The target is a diphosphoinositol-polyphosphate diphosphatase from Aspergillus. The site considered here consists of a β-strand, a neighbouring helix and their adjoining loops, and the binder is a 75-residue miniprotein.

Target sequence: MAMPLTEKASNGSLKGRGGERTHLRDKSATETTDDLDAETLPLNFGEVVQGIYRSSFPQPWHLPALKKLNLKMIVTFVEGEYTRDHQVFLKENGIEHRRILVQANKDPAVRTPDHIVNYILEILLNKANHPMLVHCNKGRHRTGCIIGCFRKLQGWDMAAIIEEYLNFSWPKSRSLDEIFITLFDETRLRPLALSVDAPSWPAGMRPGPLREDSGQDENIPKRRIHSSVNEFK

Starting binder sequence: MKIEYKGLTAEIKKIRYKRNGKEVELYLVILRANKVEEAIPFDVSEEELKKLFEKELREFAKQQGLDPEEVLKEL

Co-folded model of the target and the binder:
Amino acid sequence: MAMPLTEKASNGSLKGRGGERTHLRDKSATETTDDLDAETLPLNFGEVVQGIYRSSFPQPWHLPALKKLNLKMIVTFVEGEYTRDHQVFLKENGIEHRRILVQANKDPAVRTPDHIVNYILEILLNKANHPMLVHCNKGRHRTGCIIGCFRKLQGWDMAAIIEEYLNFSWPKSRSLDEIFITLFDETRLRPLALSVDAPSWPAGMRPGPLREDSGQDENIPKRRIHSSVNEFK
Amino acid sequence: MKIEYKGLTAEIKKIRYKRNGKEVELYLVILRANKVEEAIPFDVSEEELKKLFEKELREFAKQQGLDPEEVLKEL
């Protein structure tokens, strides 16, 4: 439809296009349902700590919102290929892309070794890589496992870690993911985490994904500070 | 193993670890070029790894704008 082309104005609005409003912002904005400057973040988006974000697999239409985060790095845990639009976005914004494949925990006989998790966690622990986004397909399982292991490095108690995992993996958590997080041996990287003061890194502004009226909003009080004190002994 | 060609690097690390008291091995293939890294764990024999590594290296070189066959000559 030729008019959608003039719609390119959905983002770069031509304010001087005469008084006909319908055509500049509203009609081209089916995917930008919240008019004005509103931009869509990827599903299951959340802030782990200041400087580390998590989400589902970003689609091309999510990239404008991600640009506003001023990312230095994106870490991907799954095979899904980035499109040409992703590649242009990465290049134009100087974003480093690291893809470290992590196997889903669907078979109890197959477990990603701690060495692979440690490789990823060293990336997260390096503040020169912040701000960063980590993601898998839905932001639930592989991402949830990695962030759960990161929280162990921060000294969170296991109840709080599992609560966060369940919150982001809702409605389809995996018991094998909870076992994965529980069995992860954080002792190898704990000295590094302490040396960069990761237990004290500031919380993100939005620690969980928004849901209509789930109960997870009350989960904040059991967070890292309590566990961190106990862990350092 | 490490190779380097016009800013592309490729490395294979052997990781030995215990799973349920049993010694197991896997290989981590790390490919880097420009601001892109691919790290791929393979739980395969060394013979199978060679074929998989060449396939991954060829694909990565193409994605990075390098001639895959020139990169493979570094093997």

All structures and effects on binding described here are computed estimates, presumably reasonable but never measured.

In the starting model, the binder's fourth strand pairs with the target strand: binder Lys35, Glu37 and Ala39 form backbone hydrogen bonds along target His97, Arg99 and Leu101. Binder Glu37 and Glu38 add salt bridges to target Arg98 and Arg99, respectively. The binder's second and third strands cover target Pro113 and the helix residues His115, Ile116 and Tyr119. Each variant is made from the best design so far, called the parent sequence.

The first variant combines K13R, V24A and L26M. Binder Lys13 and Val24 have no stable target contact, while Leu26, in the third strand, rests against target Pro113. The substitutions are predicted to enhance affinity, and all three are carried forward. The binder shifts, with Met26 still on the proline and Arg13 now lying against target Tyr119. Arginine's flat guanidinium group suits an aromatic ring and may explain the gain, although the mutations cannot be credited separately.

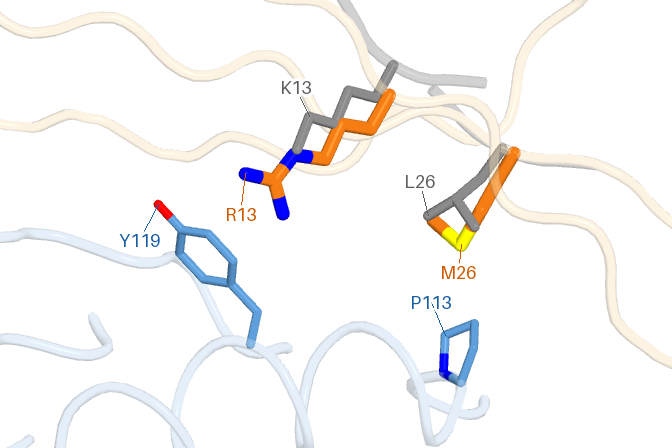
Binder mutations L26M and K13R beside target Pro113 and Tyr119, with old side chains in gray, new ones in orange and target residues in blue. Throughout, dashed lines are the polar contacts of just the one model drawn; some don't hold up in repeat predictions, and the text doesn't count them.

I30F replaces a third-strand isoleucine that touches target Tyr119. Relative to the parent sequence, it makes the modelled interaction much weaker. Binder Phe30 still meets the tyrosine, but the pose moves. Binder Pro41 gains contact with target Ile116, while binder Leu28 leaves the tyrosine and binder Lys35 loses its hydrogen bond to the backbone of target Gly94. The larger ring seems to fit only by displacing other contacts.

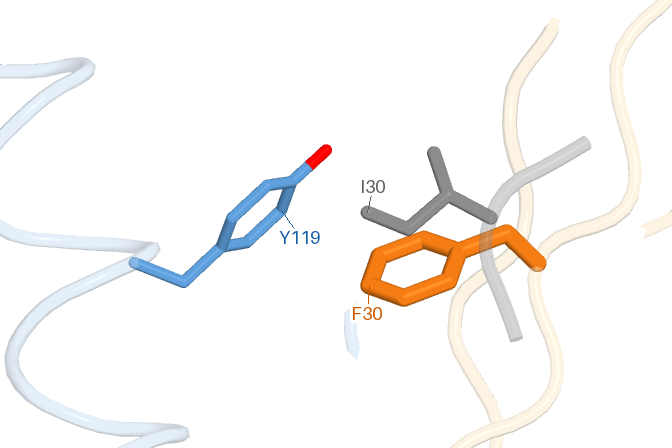
Binder mutation I30F beside target Tyr119.

The next variant carries R13Q, R32Q and A39L. Binder Arg13 lies against target Tyr119, binder Arg32 sits near the like-charged target Arg98, and binder Ala39 touches target Ile100 from within the paired strand. This variant is expected to bind far worse, and it has no reliable placement on the target. Leucine may crowd the strand pairing, outweighing any relief of charge repulsion, but the loss of either arginine could also matter.

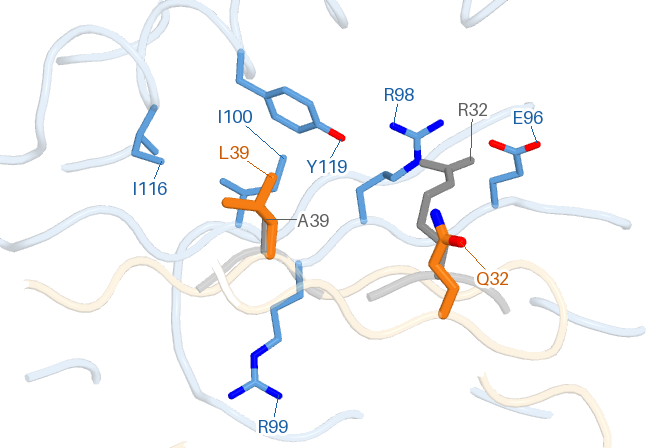
Binder mutations A39L and R32Q with target Arg98, Ile100, Tyr119 and nearby residues.

P41S changes a fourth-strand proline that rests on target Leu101. The resulting complex is predicted to hold together much less tightly than that of the parent sequence. Binder Ser41 only grazes target Ile116, and in the shifted pose binder Lys35 loses its bond to target Gly94. Serine offers neither proline's nonpolar ring nor its backbone restraint, and either may help to seat the strand.

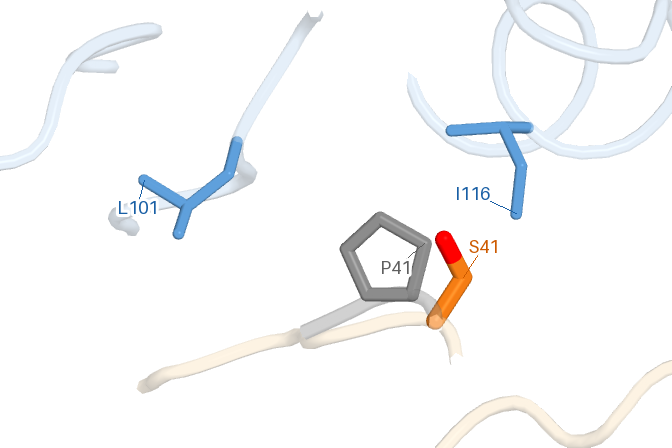
Binder mutation P41S with target Leu101 and Ile116.

L28F alters a third-strand leucine in contact with target Ile116 and Tyr119. For this mutation the prediction is tighter binding, and it joins the parent sequence. Binder Phe28 keeps those contacts and also reaches target Ile100, apparently filling a hydrophobic space between the target's strand and helix. As the pose adjusts, binder Arg13 gains a hydrogen bond to target His115, and binder Ile15 and Pro41 meet target Pro113 and Ile116, respectively. Phenylalanine thus has opposite effects at two nearby positions on the same strand.

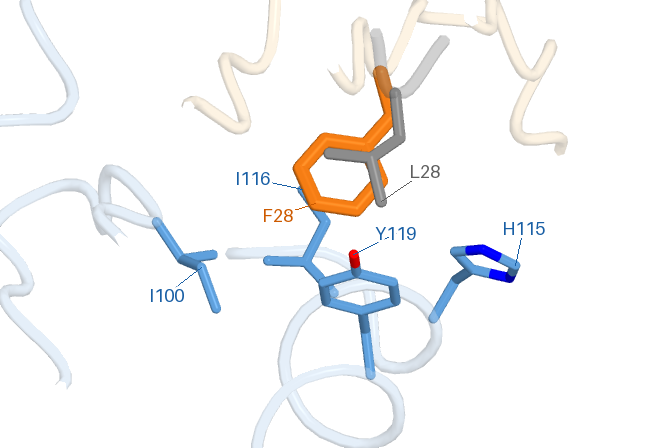
Binder mutation L28F among target Ile100, His115, Ile116 and Tyr119.

Y17W, N20G and L75I come together. Binder Tyr17 lies against target Pro113, the binder's loop residue Asn20 brushes target Ala109, and its terminal Leu75 has no lasting contact. The substitutions sharply reduce predicted affinity. In the shifted binder, Trp17 merely skims target Arg111, while Gly20 and Ile75 find no steady partner. Lost packing of an aromatic ring against proline is one plausible cost, and altered loop behaviour is another.

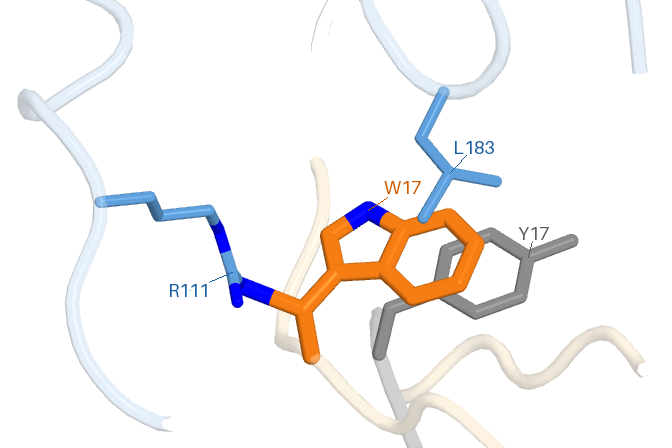
Binder mutation Y17W with target Arg111 and Leu183, the parent binder being laid onto the variant's pose.

Q64E puts a negative charge in the binder's first helix, where Gln64 makes no stable target contact. The computed interaction becomes much weaker than that of the parent sequence, and no dependable pose emerges. The interface contacts do not explain this result.

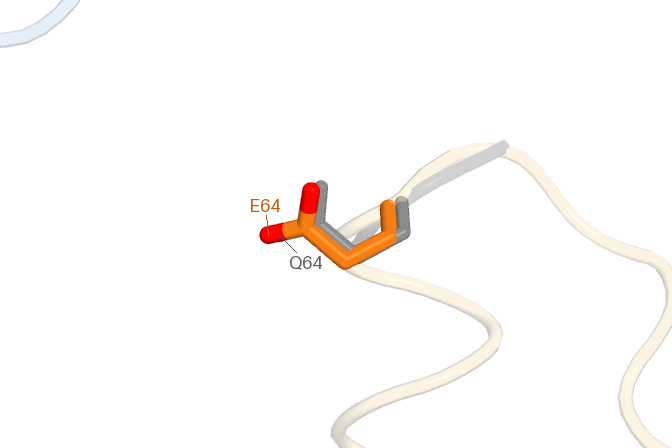
Binder mutation Q64E laid onto the parent pose, with no target residue close enough to be drawn.

N20G now appears alone, removing the loop side chain that lightly touches target Ala109. The variant probably binds far worse, according to the prediction, and its position on the target is uncertain. So slight a contact hardly accounts for the loss, though glycine may loosen the turn between the binder's second and third strands. Because this mutation is costly by itself, the earlier combined result cannot be pinned on Y17W.

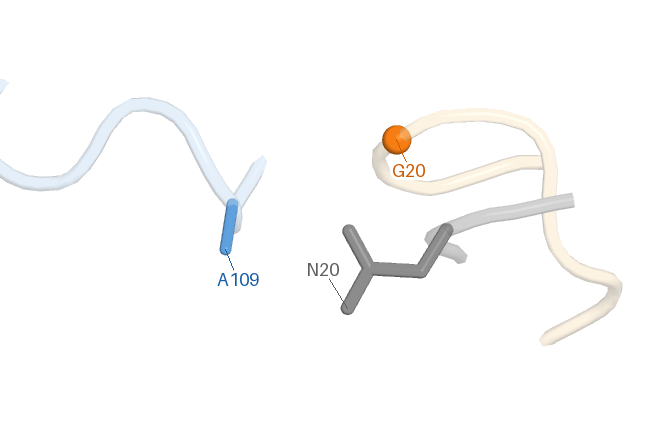
Binder mutation N20G laid onto the parent pose near target Ala109.

R13L, R32Y and E37Q change three binder residues that all meet target Tyr119. Binder Arg13 also bonds to target His115, while binder Glu37 pairs with the target strand and forms the salt bridge to target Arg98. The complex is predicted to be far less tight than that of the parent sequence, with no well-defined arrangement. Glutamine cannot keep the salt bridge, nor leucine the side-chain hydrogen bond, so a disrupted polar network is a likely cause.

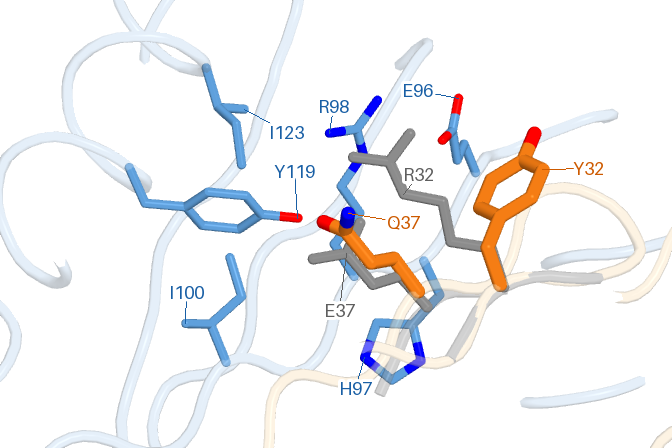
Binder mutations E37Q and R32Y laid onto the parent pose, with target residues including Glu96, Arg98, Tyr119 and Ile123.

Another variant combines R13Y, Y17V and E37D. In the parent sequence, Arg13 engages target His115 and Tyr119, Tyr17 covers target Pro113, and Glu37 links target Arg98 and Tyr119. Here the calculation points to much looser binding and gives no trustworthy pose. Aspartate keeps the charge but may be too short to make the same link, although either accompanying mutation could be responsible.

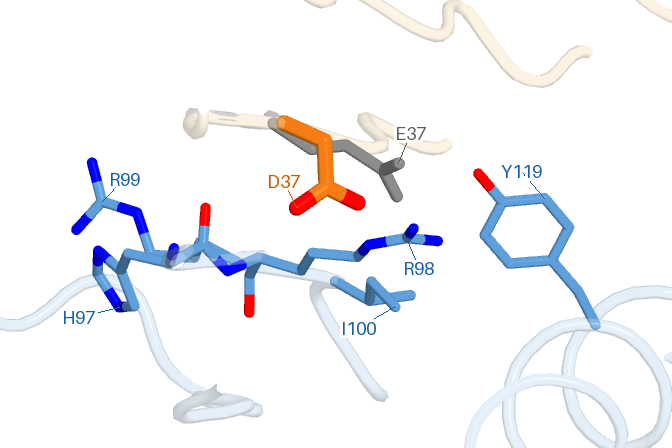
Binder mutation E37D laid onto the parent pose beside target His97 through Ile100 and Tyr119.

N20L makes the binder's loop residue near target Ala109 hydrophobic. The substitution greatly reduces modelled affinity. The binder adopts a different pose, in which Leu20 makes a backbone hydrogen bond to target Glu186 and leans on target Arg190. Since glycine and leucine both fare poorly, asparagine may support a particular loop shape that neither reproduces.

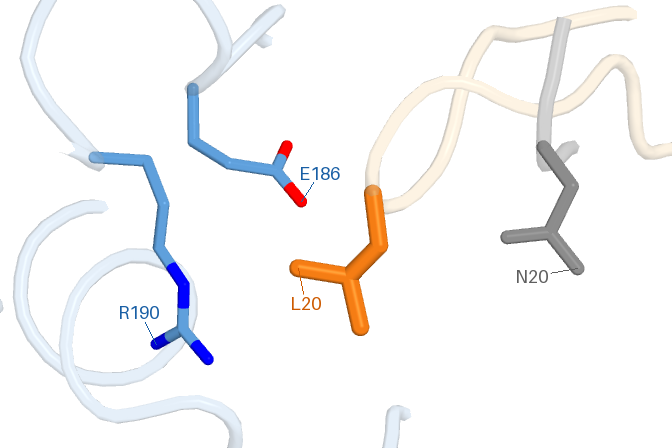
Binder mutation N20L with target Glu186 and Arg190, the parent binder being laid onto the variant's pose.

V36Y, E37D and E38R rewrite part of the pairing strand. Binder Val36 grazes target His97, and the two glutamates form the salt bridges to target Arg98 and Arg99. The predicted interaction is neither clearly stronger nor clearly weaker, so the parent sequence stays. The binder, however, moves to another surface. Its Tyr36 bonds to target His226, its Asp37 engages target Ser173 through Ser175, and its Arg38 touches target Leu166 and forms a salt bridge with target Glu178. Reversing a charge opposite target Arg99 may encourage the move, and the similar outcome is no evidence that the original site tolerates these mutations.

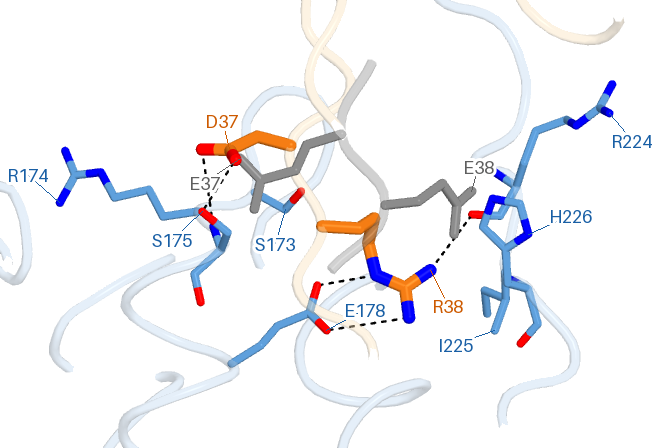
Binder mutations E37D and E38R with target Ser173 through Ser175, Glu178 and Arg224 through His226, the parent binder being laid onto the variant's pose.

F28L, R32K and E37Q follow. Binder Phe28 spans target Ile100, Ile116 and Tyr119, while binder Arg32 and Glu37 both hydrogen-bond to that tyrosine beside target Arg98. This variant is expected to bind much worse. Binder Gln37 preserves the backbone pairing but loses the salt bridge and the bond to the tyrosine, binder Lys32 has no steady partner, and binder Leu28 falls short of target Ile100. The pose shifts, bringing binder Ala39 against the tyrosine but separating binder Arg13 from the helix and binder Ile15 from target Pro113. Undoing L28F presumably explains part of the loss, and strand pairing alone appears unable to compensate.

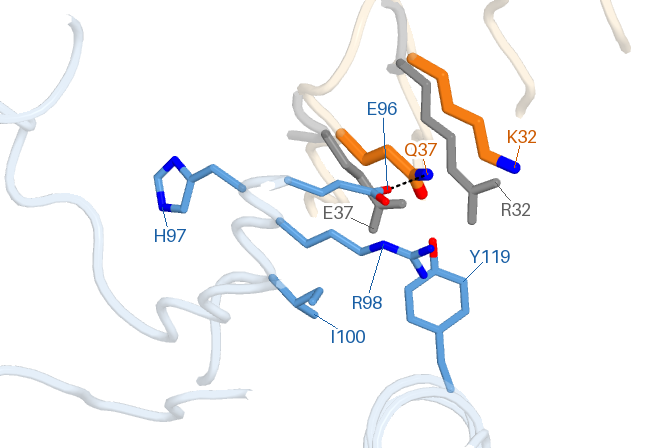
Binder mutations E37Q and R32K with target Glu96, His97, Arg98, Ile100 and Tyr119.

R13Y, F28Y and E37V also surround target Tyr119, replacing binder residues that additionally contact target His115, Ile100 and Arg98, respectively. The computed complex is much less tight than that of the parent sequence, and its geometry is unresolved. Valine removes the carboxylate, and a tyrosine at binder position 28 may bury a hydroxyl among nonpolar groups, but the share of each mutation is unknown.

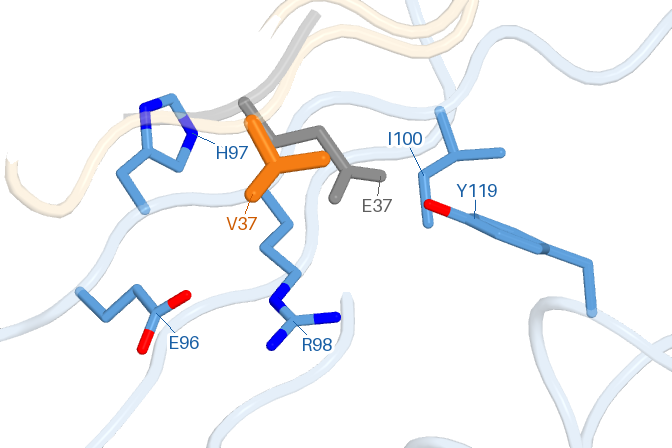
Binder mutation E37V laid onto the parent pose near target Glu96, His97, Arg98, Ile100 and Tyr119.

A39R replaces the binder alanine that touches target Ile100 and pairs with the backbone of target Arg99 and Leu101. For this variant, far looser binding is predicted, with no convincing placement. A long, positive side chain probably lacks room here and may be repelled by the target's nearby arginines. Crowding would also fit the earlier variant containing A39L.

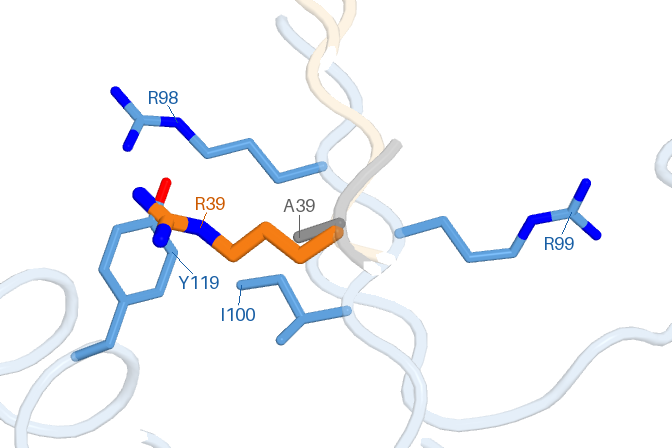
Binder mutation A39R laid onto the parent pose with target Arg98, Arg99, Ile100 and Tyr119.

I12V, R13Y and R16P all fall in the binder's second strand. Of the original residues, only Arg13 steadily engages the target, at its His115 and Tyr119. The substitutions strongly reduce predicted affinity. Binder Val12 and Tyr13 make no lasting contact, and in the shifted pose binder Pro16 meets target His115 while binder Phe28 loses target Ile100. The missing arginine contacts may contribute, as may distortion of the strand by proline.

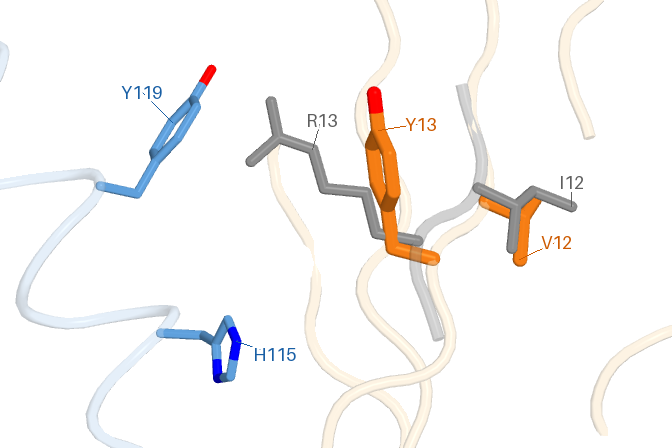
Binder mutations R13Y and I12V with target His115 and Tyr119.

The best design overall carries K13R, V24A, L26M and L28F. It is predicted to bind better than the starting sequence, and its interface is modelled with confidence.

Final binder sequence: MKIEYKGLTAEIRKIRYKRNGKEAEMYFVILRANKVEEAIPFDVSEEELKKLFEKELREFAKQQGLDPEEVLKEL

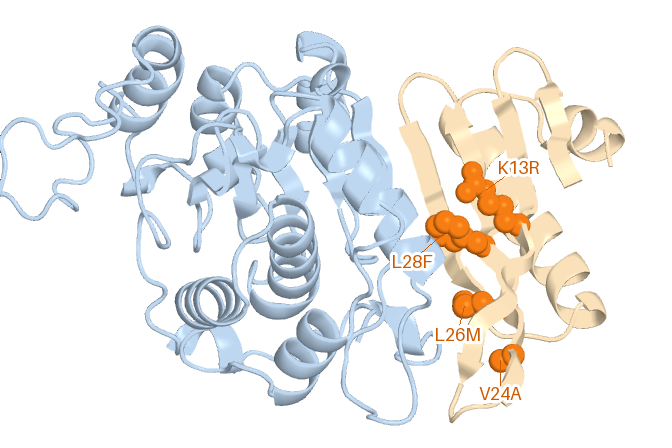
The whole final complex, with the target in pale blue, the binder in pale orange and side chains that differ from the start as orange spheres.

The predictions favor a binder whose residues 35 to 39 pair with the target strand from His97 to Leu101. Along that binder strand, they favor glutamates at 37 and 38 facing target Arg98 and Arg99, a small alanine at 39, and nonpolar Ile40 and Pro41 over target Leu101. Beside it, the clearest single gain comes from binder Phe28, which spans target Ile100, Ile116 and Tyr119, while binder position 30 does better with isoleucine than with phenylalanine. Binder Ile15, Tyr17 and Met26 supply nonpolar cover for target Pro113, and binder Arg13 and Arg32 hydrogen-bond to the target helix. Support for these last five residues, and for the glutamates, rests on modelled contacts or combined mutations, and binder Ile40 is never varied.

The predictions disfavor bulk or positive charge at binder position 39, serine at 41, and combinations that strip the polar contacts around target Tyr119. They also favor keeping binder Asn20 and Gln64, where mutations carry a large computed cost despite little or no direct contact with the target.